Biochemist: The target is the bacterial RNA-binding protein KhpA: MHEDQQFLETLVKALVDHPEVVKTNRTVDEMGVLLTLDVHAEDMGKIIGRSGNTAKAIRTLLRVVGMKHDARVNLKINEPEGGRVSRDMEASMEPNGNDVPNEPKSLDQAIDDLKI

The starting binder is a nanobody: QVQLVETGGGLVQPGGSLRLSCTASGFTVSDYMMNWVRQAPGKGLEWLSSIYGESGSTLYADSVKGRFTISRDNAKNTLYLQMNSLQPDDTAVYFCAKENFQLYEVPKWYWGQGTQVTVSS

Numbering runs sequentially along each chain, not by an antibody scheme. What does the site look like?

Structural biologist: The target's helices present I48, K56, R59, R63 and M67, a strand carries N74 through I77, and loops add M31, D70 and R72. All structures and effects here are computed, not measured. The starting nanobody has no reliably predicted position on the target.

Biochemist: The first step is E105G, in CDR3. What happens?

Structural biologist: It ranks about the same, so the start remains the baseline. G105 makes a backbone-to-backbone hydrogen bond with the target's I77, but there are no dependable starting contacts to compare it with.

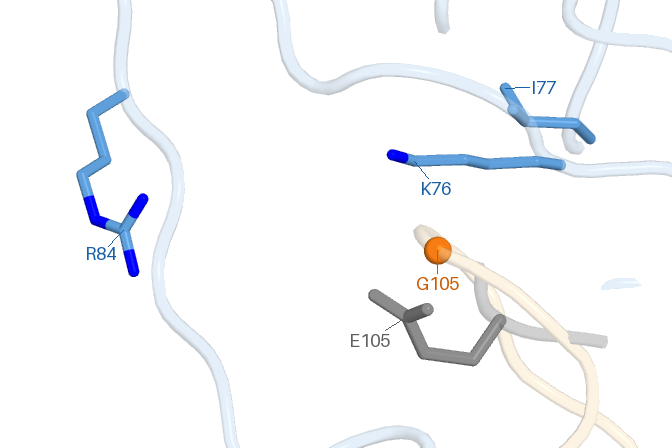
E105G near target K76, I77 and R84, with the old side chain gray, the new one orange and target residues blue. Throughout, dashed lines are the polar contacts of just the one model drawn; only those that persist from model to model count as bonds in the text.

Biochemist: And V106P, next door?

Structural biologist: Computed binding goes up, and this becomes the baseline. P106 rests against N74 and K76 on the target's strand. Proline restricts the backbone, so it may hold CDR3 in a shape that suits that strand.

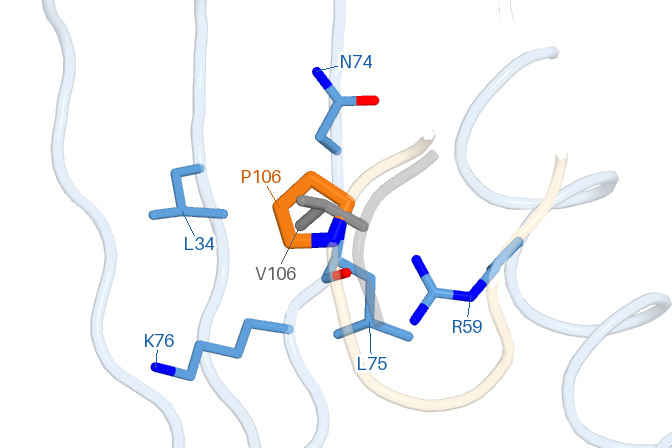
V106P near target N74 and K76, with the old binder overlaid on the new pose.

Biochemist: What about F101Y, which adds a hydroxyl in CDR3?

Structural biologist: The predicted effect is neutral, so F101 stays. Either ring lies against target K56 and R59, and tyrosine also reaches target N102. Elsewhere, binder N35 gains a hydrogen bond to target R72, while P106 loses target N74.

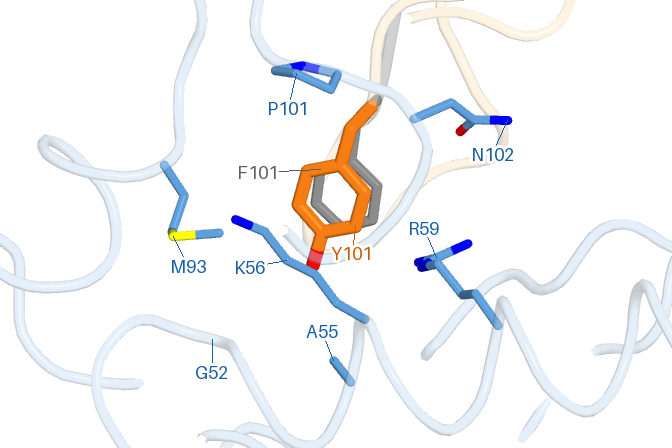
F101Y near target K56, R59 and N102, with the old binder overlaid on the new pose.

Biochemist: How does Y104R fare, in the same loop?

Structural biologist: It ranks level with the baseline and is not kept. Arginine preserves the backbone pairing with target I77 but gives up target I48, R84 and R59. A salt bridge to target E79 and contact with V85 may compensate.

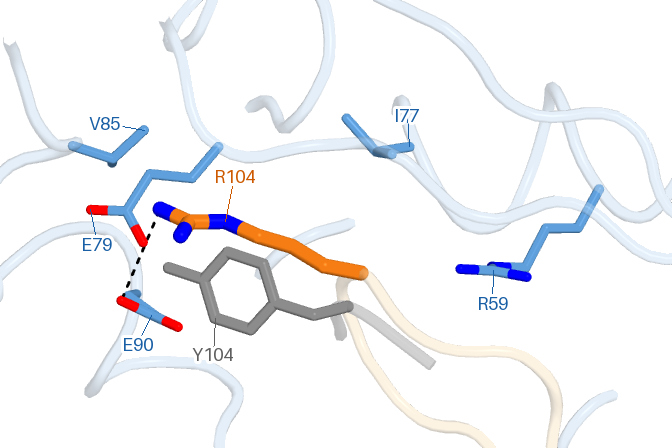
Y104R near target I77, E79 and V85, with the old binder overlaid on the new pose.

Biochemist: What does W109L do, near the end of CDR3?

Structural biologist: Computed binding goes up sharply, and L109 joins P106 in the baseline. Tryptophan presses against target M31 and R72, which leucine only grazes. Meanwhile binder L45, Y60 and P107 gain contacts with target M31, D70 and N74, respectively. Removing the bulky ring plausibly lets the surrounding surface settle closer.

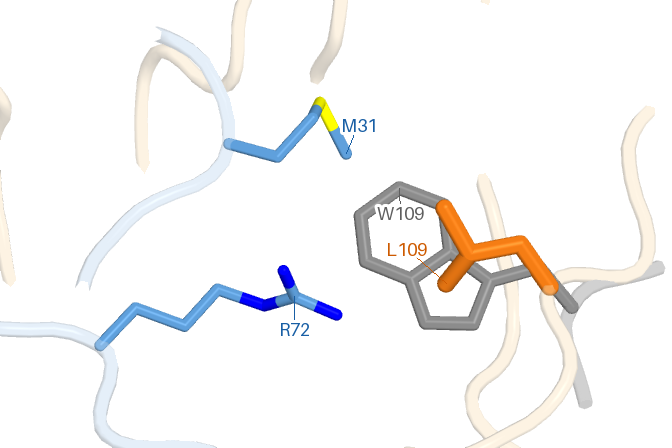
W109L near target M31 and R72, with the old binder overlaid on the new pose.

Biochemist: Q102D puts an acid in CDR3. What follows?

Structural biologist: The predicted effect is strongly negative, so Q102 stays. Both residues hydrogen-bond to target R59 through the backbone, and binder Y104 even gains target M44. The contacts don't explain the drop.

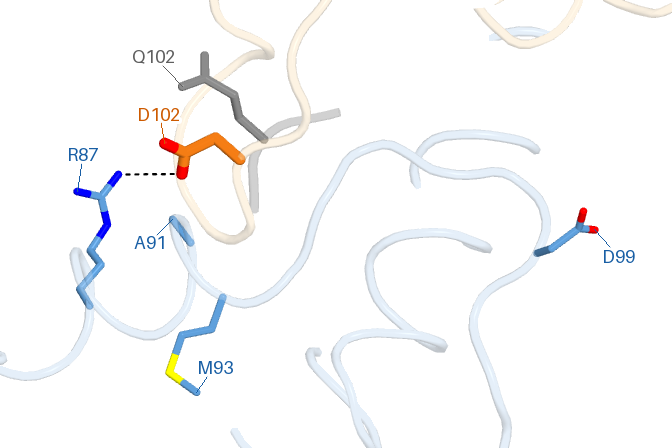
Q102D near target R87, A91, M93 and D99.

Biochemist: And a larger aromatic, Y104W?

Structural biologist: It ranks lower, and tyrosine is retained. Tryptophan keeps target I48 and I77 and adds M44, V85 and a hydrogen bond to E90. It loses target E79 and the backbone bond to R59. Arginine also loses that bond without a penalty, so that loss alone is an unlikely explanation.

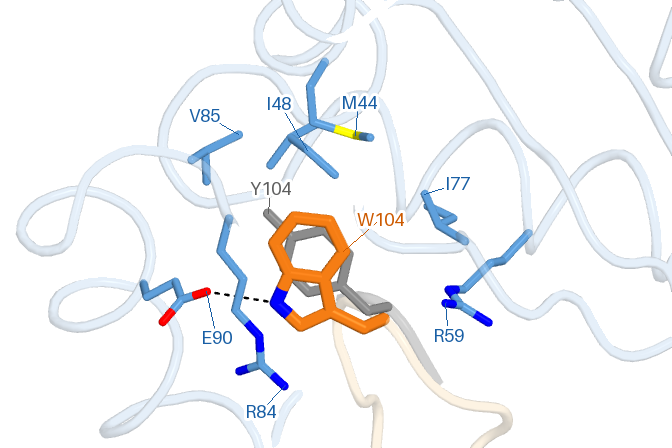
Y104W near target M44, I48, R59, I77 and E90.

Biochemist: Over in CDR2, what about L59V?

Structural biologist: Computed binding is essentially unchanged, and leucine stays. The shorter valine still meets target M67 and D70 but no longer reaches A71 or R72. Binder Y60 loses its bond to target D70, while Y52 gains target R63, perhaps offsetting the losses.

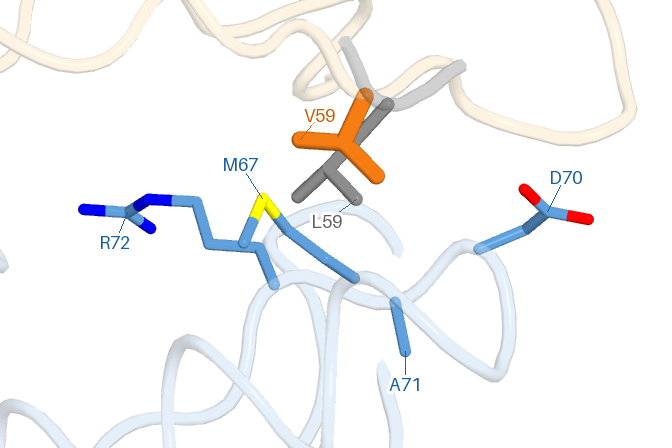
L59V near target M67, D70, A71 and R72.

Biochemist: Back in CDR3, how does L103Y do?

Structural biologist: Computed binding goes down, so the baseline holds. Leucine sits against target I48 and G52. Tyrosine keeps both and extends to target S51, M89, E90, S92 and M93, but the binder shifts and its Y104 loses the backbone bond to target R59. Accommodating the ring may cost more than the added contacts return.

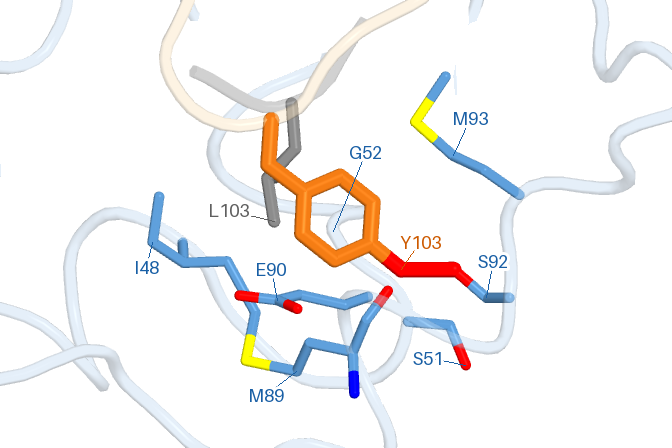
L103Y near target I48, G52, M89, S92 and M93.

Biochemist: And the same swap in CDR2, L59Y?

Structural biologist: It ranks about the same and is not carried forward. Tyrosine covers target M67, D70, A71 and R72, just as leucine does. Taken with valine, this suggests a position tolerant of different sizes.

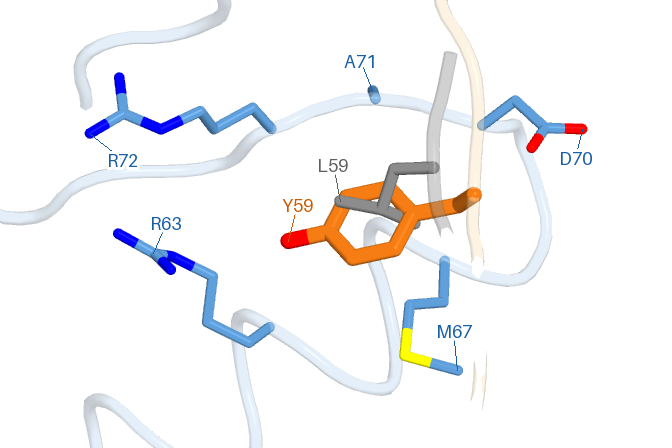
L59Y near target M67, D70, A71 and R72.

Biochemist: This step combines L103K, Y104R and E105L in CDR3. What is the result?

Structural biologist: It ranks far lower, and none is kept. K103 retains target I48 but loses G52, and both K103 and R104 lack the earlier backbone bonds to target R59. R104 gains a salt bridge to target E79, while L105 cannot make glutamate's bridge to target K76. The binder also moves. A more positive loop probably suits this basic patch poorly, though no single edit can be blamed.

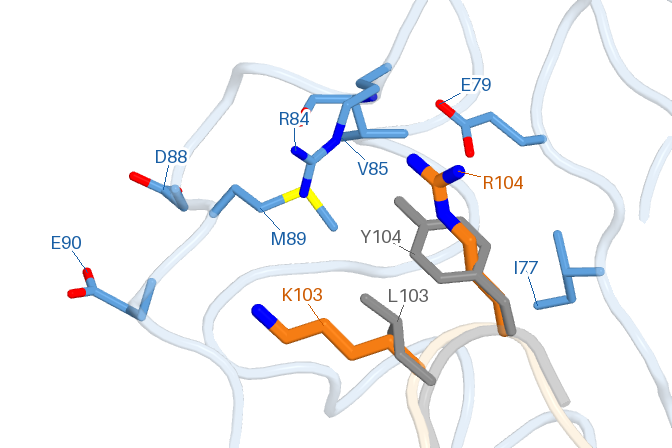
Y104R and L103K near target I77, E79, V85 and E90.

Biochemist: What about N35S, in CDR1?

Structural biologist: The predicted effect is negligible, so N35 remains. Asparagine only brushes target R72, and serine makes no consistent contact. Target R63 loses its salt bridge with binder E99 but gains contact with binder Y52.

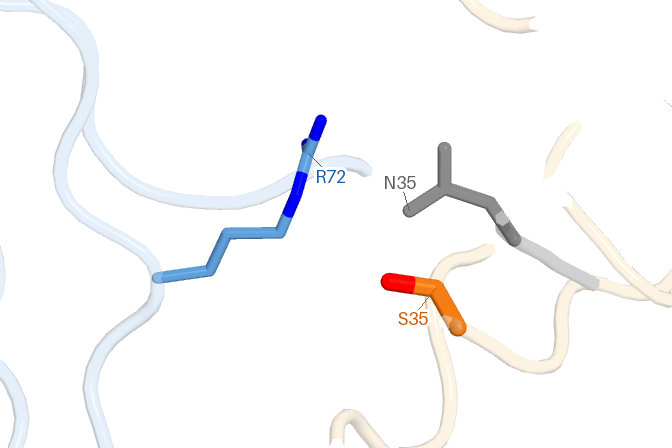
N35S near target R72.

Biochemist: How does Q102W compare?

Structural biologist: Computed binding goes down steeply, and the edit is dropped. Where glutamine gives a backbone bond to target R59, the tryptophan variant cannot be placed reliably at all. Since aspartate also fares badly, glutamine may support the loop's shape.

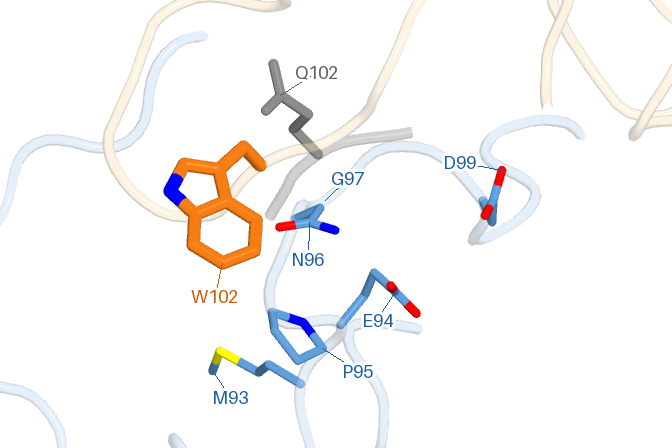
Q102W near target M93, P95 and D99.

Biochemist: What of M33Q in CDR1 with E99Q and F101R in CDR3?

Structural biologist: The combination ranks far lower, leaving the baseline as it is. Beforehand, M33 meets target R63, E99 forms salt bridges with target R63 and R72, and F101 lies against target K56, R59 and E103. Afterward there is no trustworthy arrangement. Removing an acid and adding arginine beside so many positive charges is a plausible cause, but the edits aren't separated.

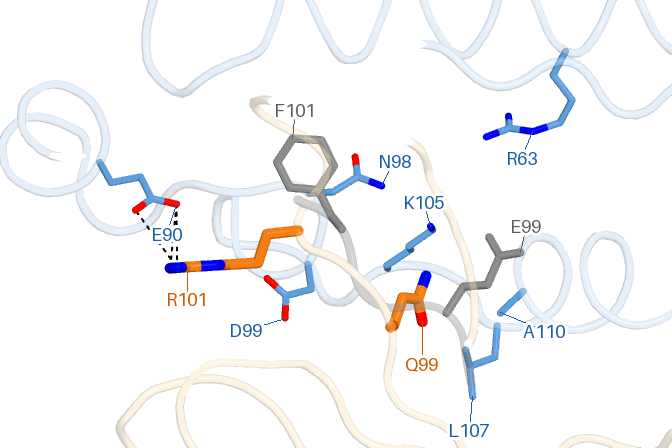
F101R and E99Q near target R63, E90, N98 and D99.

Biochemist: And removing a side chain altogether, with L109G?

Structural biologist: The predicted effect is large and negative, so leucine stays. Although L109 hardly reaches target M31 and R72, the glycine variant has no well-defined placement. This position seems to need moderate bulk: tryptophan may crowd it, while glycine may leave the loop too flexible.

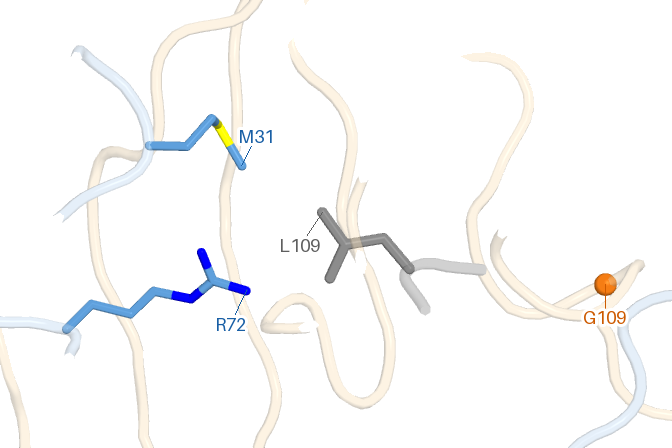
L109G near target M31 and R72, with the variant overlaid on the earlier design's pose.

Biochemist: M33H, Y52M and F101Y change one residue in each CDR. How do they fare?

Structural biologist: Together they rank higher, and all three enter the baseline. H33 has less contact with target R63 than methionine does. M52 lies against target R63 and M67, where tyrosine meets M67 and D108. Y101 keeps target K56 and R59 and trades E103 for P95. The binder shifts, bringing its S57 onto target M67 and its Y104 onto target M44. F101Y alone is neutral on an earlier baseline, so the credit stays with the group.

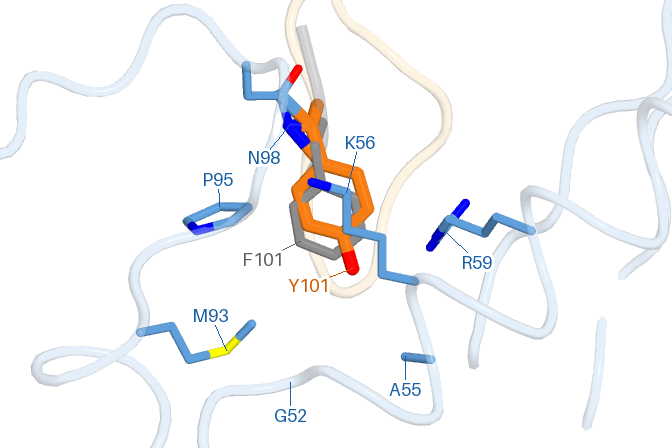
F101Y near target K56, R59 and P95.

Biochemist: What about Q102W, L103Y and P106S together?

Structural biologist: Computed binding goes far down, and the set is discarded. In the baseline, Q102 and L103 bond to target R59 and P106 rests on target N74 and K76, whereas the variant has no dependable pose. Q102W and L103Y each rank lower alone, so serine's share is unclear.

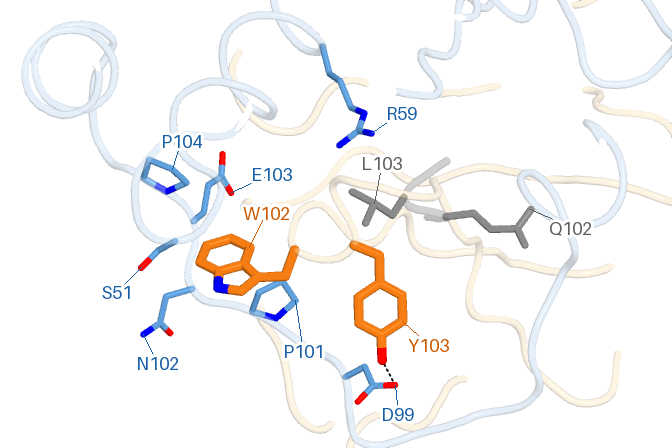
L103Y and Q102W near target S51, R59 and D99.

Biochemist: And H33D, M52Y and E99W?

Structural biologist: That design ranks much lower and is set aside. It cannot be positioned with confidence. Tryptophan cannot replace E99's salt bridges to target R63 and R72, and the methionine lying against target R63 and M67 is gone too. All three edits alter residues around R63, so any could contribute.

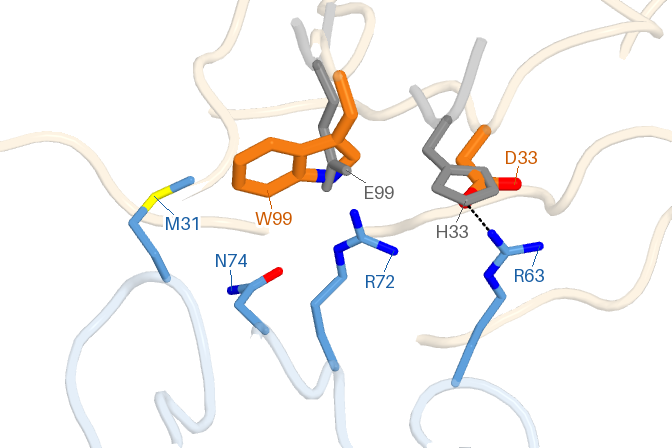
E99W and H33D near target M31, R63, R72 and N74.

Biochemist: What happens with S50I in CDR2, plus E105D and L109F?

Structural biologist: The predicted effect is negative, so the baseline stands. Serine skims target R72, and I50 also skims R63 and M67. D105 keeps the backbone bond to target R59 and forms a salt bridge with K76. F109 presses on target M31, R72 and M93. The binder moves, its S57 losing target M67 and its K65 losing the salt bridge to target D70. A ring at 109 may again crowd the interface, though this step doesn't isolate it.

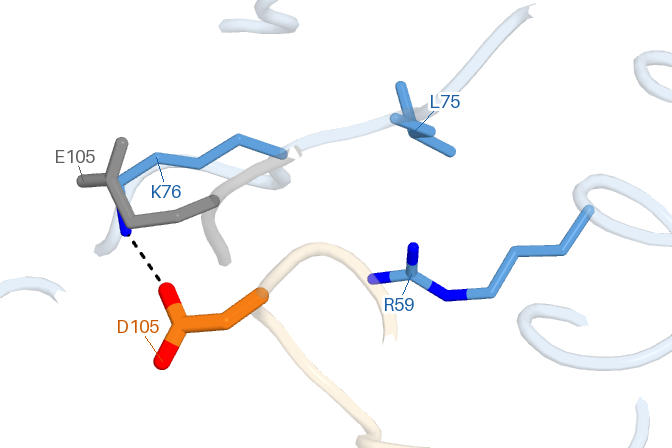
E105D near target R59, L75 and K76.

Biochemist: Which design ranks highest overall?

Structural biologist: The one carrying M33H, Y52M, F101Y, V106P and W109L, which ranks far higher than the start and has a confidently predicted interface: QVQLVETGGGLVQPGGSLRLSCTASGFTVSDYHMNWVRQAPGKGLEWLSSIMGESGSTLYADSVKGRFTISRDNAKNTLYLQMNSLQPDDTAVYFCAKENYQLYEPPKLYWGQGTQVTVSS

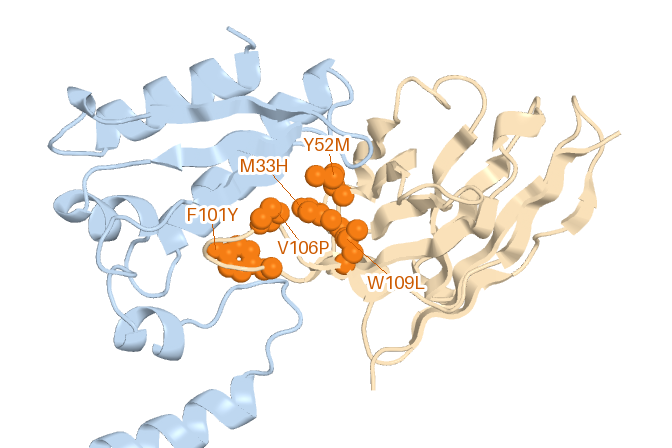
The final complex, with the target pale blue, the binder pale orange and side chains that differ from the start as orange spheres.

Biochemist: So what does this target want from a binder?

Structural biologist: The predictions favor a CDR3 whose backbone does much of the work. Binder residues 102 through 105 hydrogen-bond to target R59 through their main chain, and Y104 pairs with target I77. The preferred side chains are an aromatic at 101, glutamine at 102, leucine at 103, tyrosine at 104 (arginine ties on an earlier baseline), proline at 106 against the target's strand, and a medium-sized leucine at 109.

Around that core, the favored design sets acidic E99 against target R63 and R72, though that acid is only ever replaced alongside other edits. Flexible, hydrophobic M52 covers target R63 and M67, and binder position 59 accepts leucine, valine or tyrosine. The framework takes part too, with V37 and W47 on target M31, and Y60 and K65 on target D70.

The predictions argue against aspartate or tryptophan at binder position 102, tyrosine at 103, tryptophan at 104, tryptophan or glycine at 109, and combinations that make CDR3 markedly more positive. Larger side chains often touch more of this target without improving computed binding, so the fit of the whole loop appears to matter more than added contact.